Client: The target is a Cytophagales protein listed as thymidylate synthase, possibly just one domain of it. The binder is a nanobody, and both chains are numbered sequentially.

Target: MSSPENIKYQLSPRLVASDVAGETVILDYEAGKYFGLEGVGGFVWSLIQKKGPVSLADLCGEVMVEYDVDEGTCMDDLQALMTNLKENGLIEVSS

Starting binder: QVQLQESGGGLVQAGGSLRLSCTVSGRTSSDYTMGWFRQAAGKGREFVAAMNWGTGSTYHTDSVKGRFTISKDSAKNTMYLQMNSLKPEDTAVYYCAHGEITGGFVWWYPWDNWGQGTQVTVSS

Folding the sequences together gives this model.
Amino acid sequence: MSSPENIKYQLSPRLVASDVAGETVILDYEAGKYFGLEGVGGFVWSLIQKKGPVSLADLCGEVMVEYDVDEGTCMDDLQALMTNLKENGLIEVSS
Amino acid sequence: QVQLQESGGGLVQAGGSLRLSCTVSGRTSSDYTMGWFRQAAGKGREFVAAMNWGTGSTYHTDSVKGRFTISKDSAKNTMYLQMNSLKPEDTAVYYCAHGEITGGFVWWYPWDNWGQGTQVTVSS
């Protein structure tokens, strides 16, 4: 079992994503589902796209450079986002 | 519970204008995004424009930027898409869509609710 610091996230390879004026629109072709991400969510998605596989700690560090948020709030909210993206098949986890 | 009804589609010549409307019923929350998607015959459904209902922030895909404008009338629970300088390539069924916003400072939403669509046909 991997420690939390070894867990890394990457985009699902079967998705199509567009960054449209600060909104990321995600299409899962097999499920016919569409998702939106705004602001910080869009920023995080672009980090995973560019730098994946990436850890939660690394994502949080990048967010705190760009946004005025404390580490506890950042980690909690990013963890919730990663859980939701994983449950919807938009990202994959590795260790 | 959320129901979406599009109207305003039709046949128009290239260079013309149309305004689409999407009326939302069964909603009382301010934490959602409304949007327009379109699907041309034989193609996948593509994003056109969206509005965060609470903040009023709007987003448009590049191919319609400067020609299409999304707006709302909150008193009527109605979203609009003003389409100007229409081109034959804009011919499609246009769908109104709705997504509930989730999360703390990181906002995301699935586009879970859809209207039945309204046909827009732009003749050359």

Where is the site?

Consultant: It spans target strands carrying I26 and Y34 through E38, nearby loops, and a helical surface including V40, V63, D77, L81 and N84. The binder's CDR3 runs along the Y34 strand and reaches the helices, with CDR2 and the framework alongside. All structures and binding outcomes here are computed, not measured. Each trial makes swaps in the template, the best binder so far.

Client: Binder N52, in CDR2, hydrogen-bonds to target E38. Does N52K reduce the predicted hold?

Consultant: Yes, greatly, and no reliable pose emerges. Lysine complements glutamate in charge, but is probably too long to replace asparagine's short polar link.

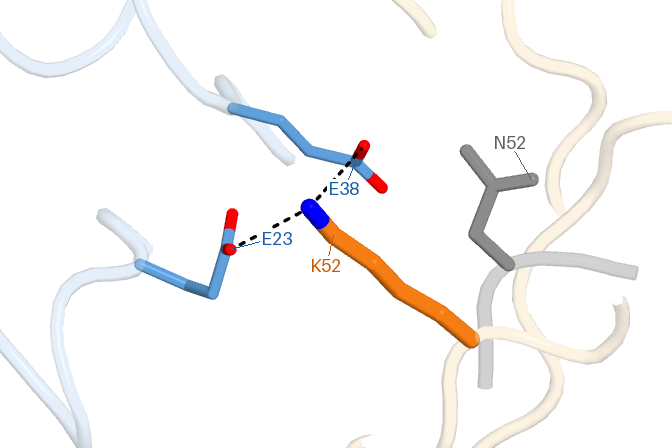
N52K near target E23 and E38, with the old side chain gray, the new one orange and target residues blue. Only one of the repeated predictions is pictured each time, with dashes for its possible hydrogen bonds; only those that persist from model to model count as bonds in the text.

Client: Binder Y59, in CDR2, rests against target E38 and hydrogen-bonds to it, while D31 in CDR1 and T102 in CDR3 make no lasting contact. Is D31N+Y59D+T102S predicted to bind less well?

Consultant: No, better, and it becomes the template. N31 and S102 still make no steady contact. D59 meets target A21 and lies near the like-charged E23. That hardly explains the gain, and no single swap can take the credit.

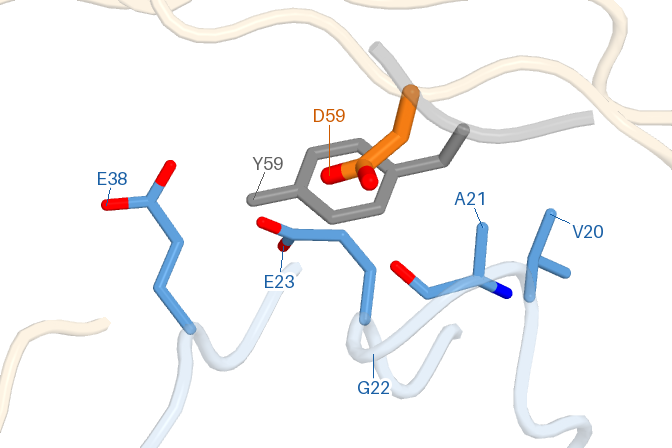
Y59D near target V20, A21, G22, E23 and E38.

Client: Binder P110, in CDR3, lies against target F35. Up, down or flat: predicted binding after P110R?

Consultant: Up, and R110 joins the template. It also touches F35, so the contacts leave the gain unexplained. Arginine may suit the aromatic ring, or losing proline may relax the backbone.

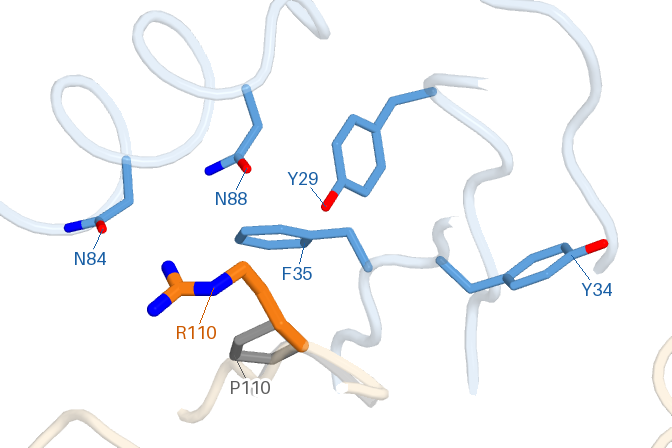
P110R near target Y29, Y34, F35, N84 and N88.

Client: Binder W111, in CDR3, touches target I26 and Y34 and pairs backbones with Y34. Suppose W111G were present. Would the predicted binding be poorer?

Consultant: Yes, far poorer, with no dependable placement. Glycine removes the large ring system and probably loosens the paired backbone.

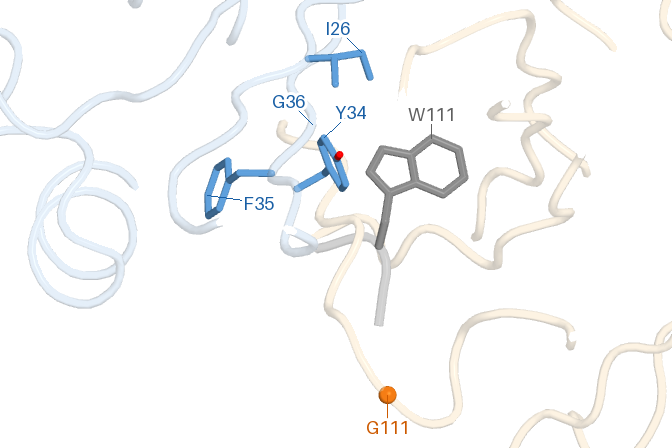
W111G, overlaid on the template's pose, near target I26, Y34, F35 and G36.

Client: Could W111V, at that same contact with target I26 and Y34, boost predicted binding?

Consultant: No, it likely reduces it sharply. Valine keeps both Y34 interactions but misses I26, and the pose shifts. Binder V106, W108 and Y109 gain contacts, while N52 and W107 lose hydrogen bonds to target E38, and G104 to target D77. Backbone pairing seems insufficient without tryptophan's bulk.

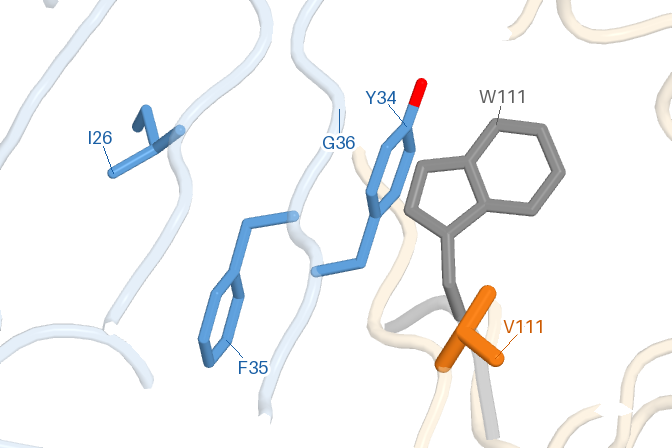
W111V near target I26, Y34, F35 and G36.

Client: In CDR3, I101 grazes target E38. F105 nestles among target V40, V63, Y67 and V69, its backbone bonding to D77. Y109 touches target G36 and E38, pairing backbones with G36. Does I101V+F105V+Y109K weaken the modelled hold?

Consultant: Yes, severely, and the binder finds no convincing position. Losing aromatic surface at both 105 and 109 is a plausible cause, though the effects cannot be separated.

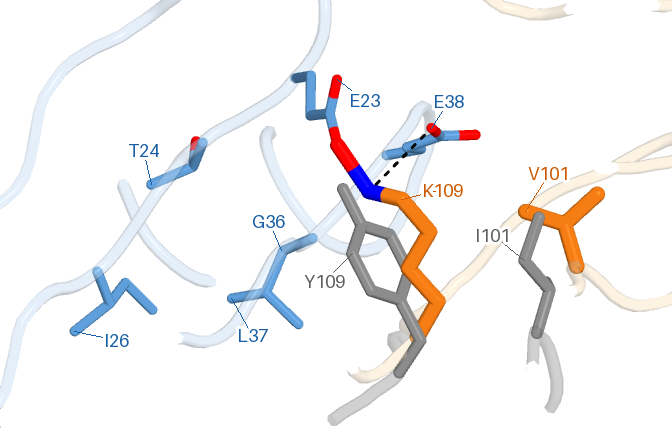
Y109K and I101V near target E23, T24, I26, G36, L37 and E38.

Client: Binder D59 now touches target A21, G22 and T24, hydrogen-bonding to T24 and the E23 and T24 backbone. In CDR3, W108 contacts target F35, L81 and N84, and R110 contacts F35. Is D59N+W108G+R110I expected to bind less well?

Consultant: Yes, much less well, without a trustworthy pose. Removing the tryptophan is the most drastic change, but this trial alone cannot assign blame.

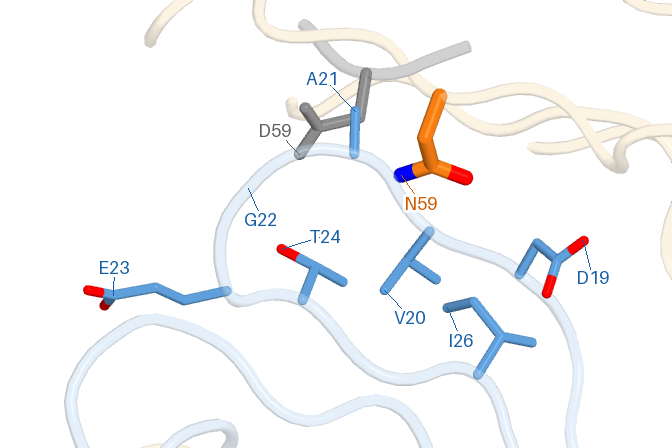
D59N near target D19, V20, A21, G22, E23, T24 and I26.

Client: Take W108G alone, at that contact with target F35, L81 and N84. Is predicted binding up, down or flat?

Consultant: Far down, and the placement is again uncertain. This swap suffices for a large loss, probably because tryptophan bridges the target's strand and helix.

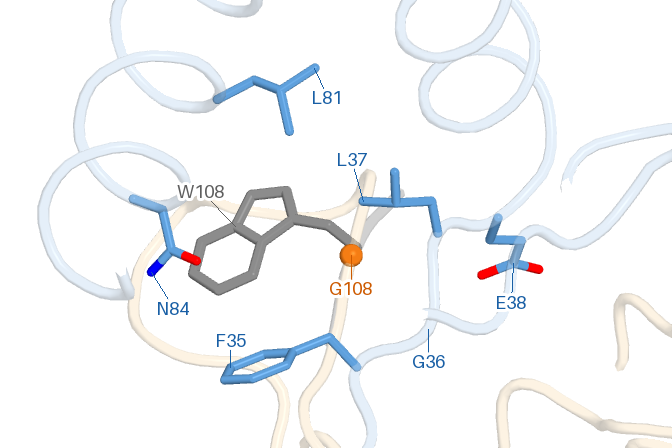
W108G near target F35, G36, L37, E38, L81 and N84.

Client: Binder V106, in CDR3, touches target V40 and D77, its backbone bonding to D77. Y109 and W111 pair with target G36 and Y34. With V106I+Y109I+W111S, would the modelled binder be poorer?

Consultant: Yes, far poorer, with no settled pose. Serine at 111 fits the earlier losses with smaller residues there, so the isoleucines cannot be judged.

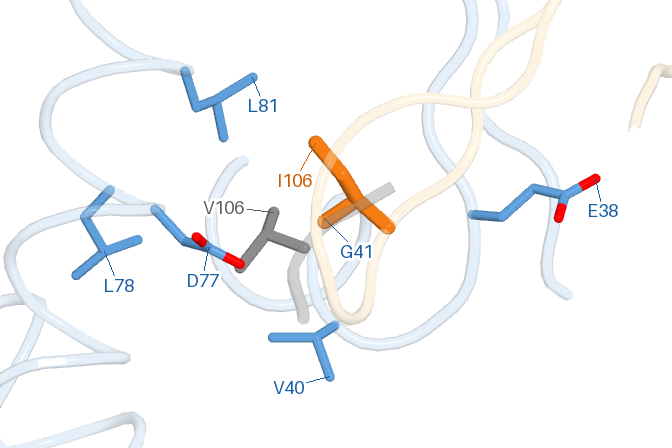
V106I, overlaid on the template's pose, near target E38, V40, G41, D77, L78 and L81.

Client: Could W108T, replacing the rings against target F35, L81 and N84, boost predicted binding?

Consultant: No, it likely cuts it heavily, and no reliable complex forms. Threonine is small and partly polar, presumably unable to cover that surface.

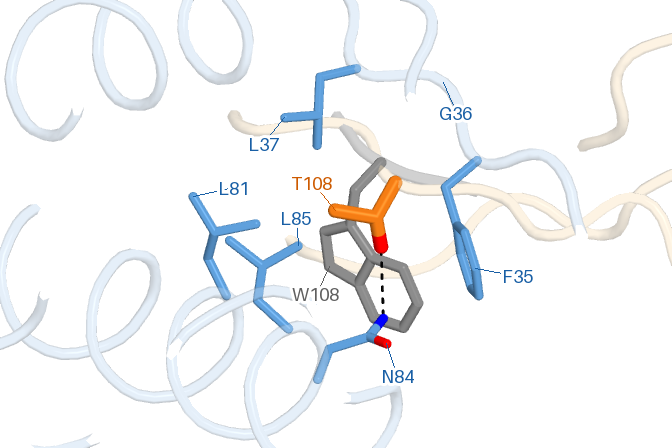
W108T near target F35, G36, L37, L81, N84 and L85.

Client: Does W108I, facing those same target residues, loosen the predicted hold?

Consultant: Yes, greatly, and its position is just as unclear. Hydrophobic character alone appears inadequate, and tryptophan's breadth and flatness probably matter.

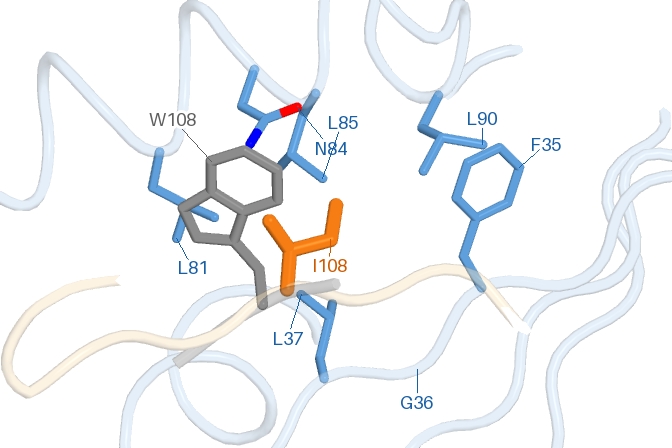
W108I near target F35, G36, L37, L81, N84, L85 and L90.

Client: Binder Y109 touches target G36 and E38, R110 touches F35, and W111 touches I26 and Y34. Is Y109L+R110I+W111V predicted to bind less well?

Consultant: Yes, much less well. Backbone pairing and the F35 contact survive, but L109 misses target E38 and V111 misses target I26. Binder V106 gains target L81, while N52 and G104 lose their hydrogen bonds. W111V causes a large loss alone, so it could account for this one.

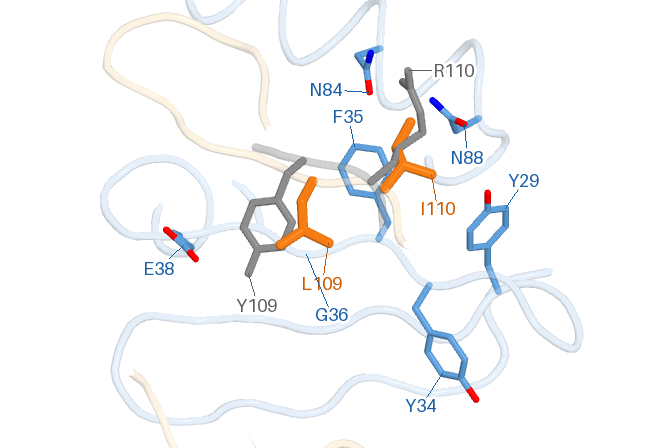
Y109L and R110I near target Y29, Y34, F35, G36, E38, N84 and N88.

Client: Binder N52 still hydrogen-bonds to target E38. Up, down or flat: the prediction for N52L?

Consultant: Steeply down, with no credible placement. Leucine is close to asparagine in size but cannot form that side-chain bond. Together with lysine, it suggests a need for something both compact and polar.

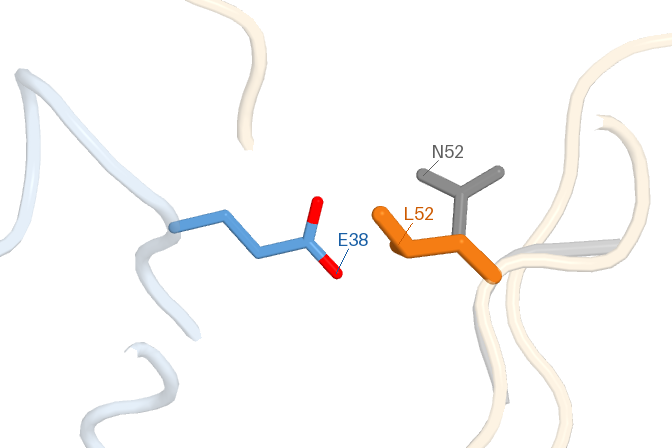
N52L, overlaid on the template's pose, near target E38.

Client: The backbones of binder G104, F105 and V106 all bond to target D77, and the latter two side chains meet target V40. Suppose G104R+F105I+V106P were present. Would computed binding be poorer?

Consultant: Yes, far poorer, and the pose is unresolved. Proline lacks a backbone NH, arginine may restrict the turn, and isoleucine has no ring. Any of these could contribute.

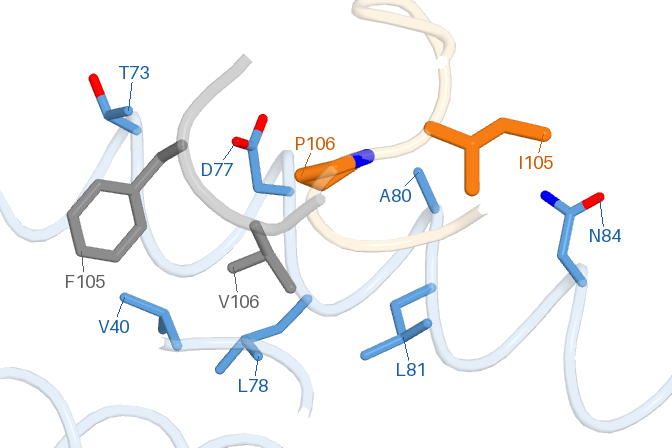
F105I and V106P, overlaid on the template's pose, near target V40, T73, D77, L78, A80, L81 and N84.

Client: Could W111E, where the tryptophan meets target I26 and Y34, raise predicted affinity?

Consultant: No, it likely lowers it greatly, leaving no dependable pose. Like glycine and valine, glutamate lacks the broad rings, and its charge probably suits this hydrophobic patch poorly.

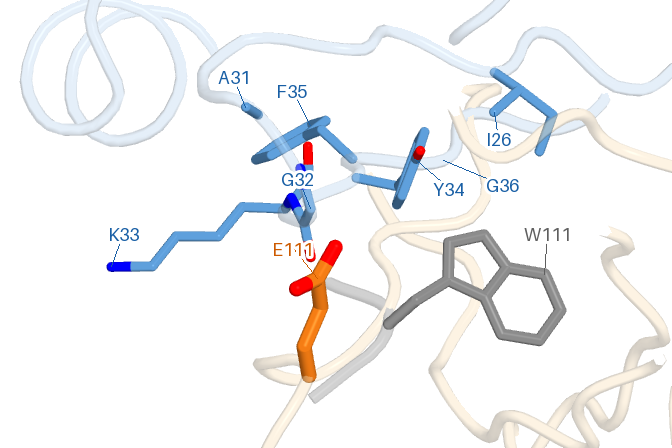
W111E, overlaid on the template's pose, near target I26, A31, G32, K33, Y34, F35 and G36.

Client: Binder F105 sits among target V40, V63, Y67 and V69. W108 meets target F35, L81 and N84, and Y109 meets G36 and E38. Does F105Y+W108Y+Y109F reduce the modelled hold?

Consultant: Yes, greatly. Y108 and F109 keep the same partners, and Y105 loses only target V63, so the contacts poorly explain so large a drop. A hydroxyl in the hydrophobic pocket or a smaller ring at 108 might be responsible.

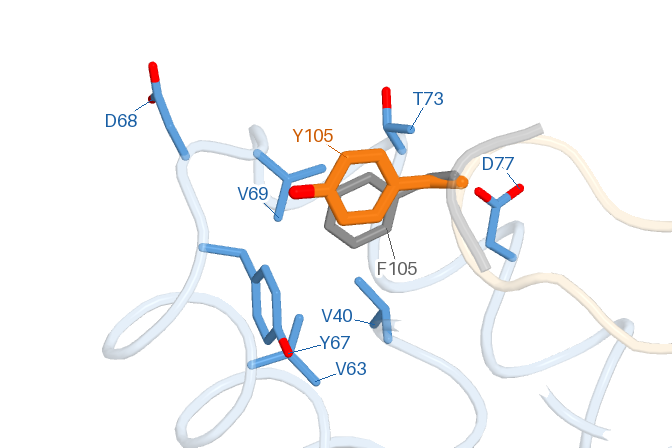
F105Y near target V40, V63, Y67, D68, V69, T73 and D77.

Client: Binder W107, in CDR3, pairs its backbone with target E38. Is W107K predicted to bind less well?

Consultant: No, better, and it becomes the template. K107 only brushes target L37, E38 and G41, without the backbone bond. Binder V106 gains target L81, while G104 loses its bond to target D77. The tryptophan seems dispensable, and lysine may suit the acidic surroundings, though no salt bridge appears.

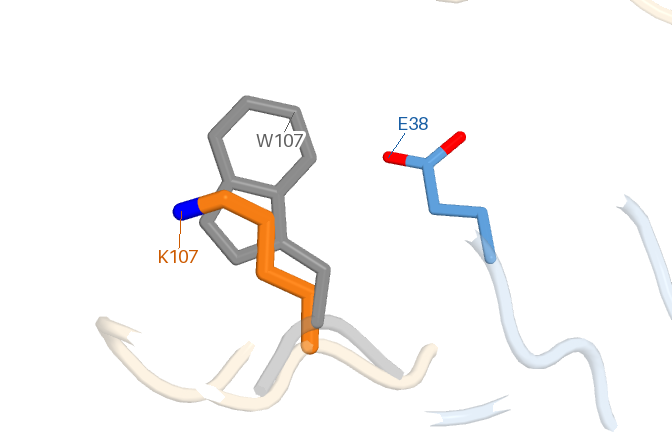
W107K near target E38.

Client: Binder I101 skims target E38, F105 fills the pocket of target V40, V63, Y67 and V69, and Y109 lies along target G36 and E38. Up, down or flat: predicted binding after I101Y+F105A+Y109F?

Consultant: Down. Y101 touches and hydrogen-bonds to target E38, and F109 keeps its partners. A105 retains its bond to target D77 but, of the pocket, reaches only V69. Binder G104 regains D77, and V106 trades target L81 for L78. The emptied pocket may outweigh the new bonds, though no swap is isolated.

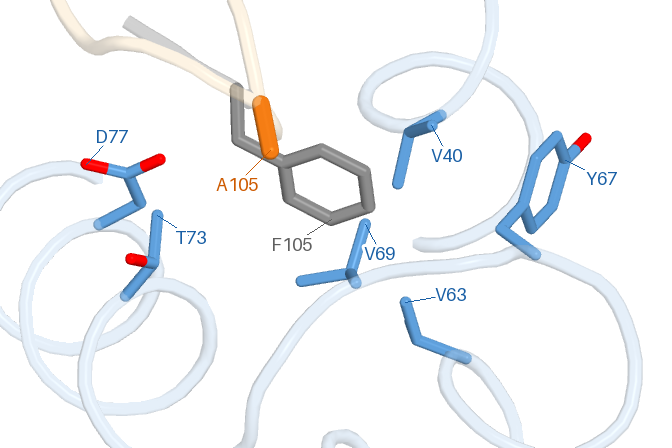
F105A near target V40, V63, Y67, V69, T73 and D77.

Client: Suppose F105L alone were present in that pocket. Would the predicted binder be poorer?

Consultant: Yes, poorer. Leucine keeps target V40, V69 and the D77 bond, and adds contact with C74 and D77, but loses V63 and Y67. Binder K107 gains backbone pairing with target E38. Phenylalanine probably fills the pocket more completely.

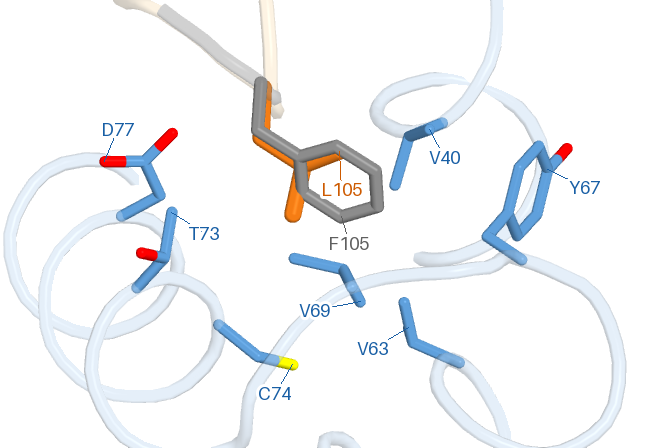
F105L near target V40, V63, Y67, V69, T73, C74 and D77.

Client: Which design is best overall?

Consultant: The template carrying D31N+Y59D+T102S+P110R+W107K. It is predicted to bind far better than the start, with moderate confidence in its interface.

Final binder: QVQLQESGGGLVQAGGSLRLSCTVSGRTSSNYTMGWFRQAAGKGREFVAAMNWGTGSTDHTDSVKGRFTISKDSAKNTMYLQMNSLKPEDTAVYYCAHGEISGGFVKWYRWDNWGQGTQVTVSS

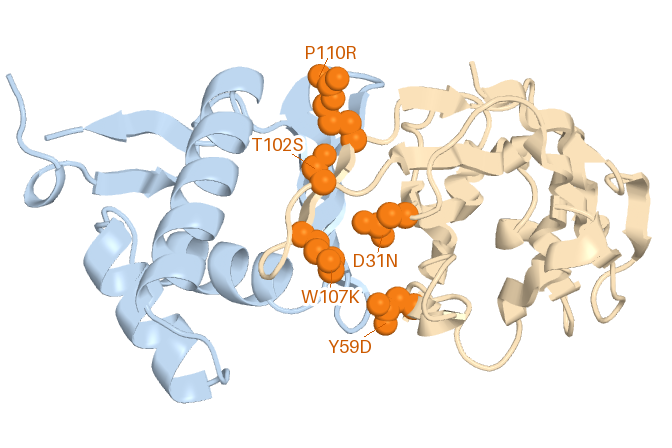
The whole final complex, with the target pale blue, the binder pale orange and side chains that differ from the start as orange spheres.

Client: What does this target want from a binder?

Consultant: The predictions favor a CDR3 that pairs backbones with target Y34 and G36 and anchors itself with large aromatic side chains. That means tryptophan at 111 against target I26 and Y34, tryptophan at 108 across F35 and L81, and phenylalanine at 105 in the pocket of V40, V63, Y67 and V69. The backbone at binder 105 and 106 bonds to target D77, while framework F37, R45 and W114 surround target Y34.

They also favor a short, polar asparagine at binder 52 for target E38, arginine over proline at 110, and lysine over tryptophan at 107. Binder D59 and Y109 sit well in the final model, but neither position is tested alone. The changes to avoid, by these predictions, are shrinking the aromatic anchors, even to other hydrophobic residues, and putting a long or nonpolar side chain at 52.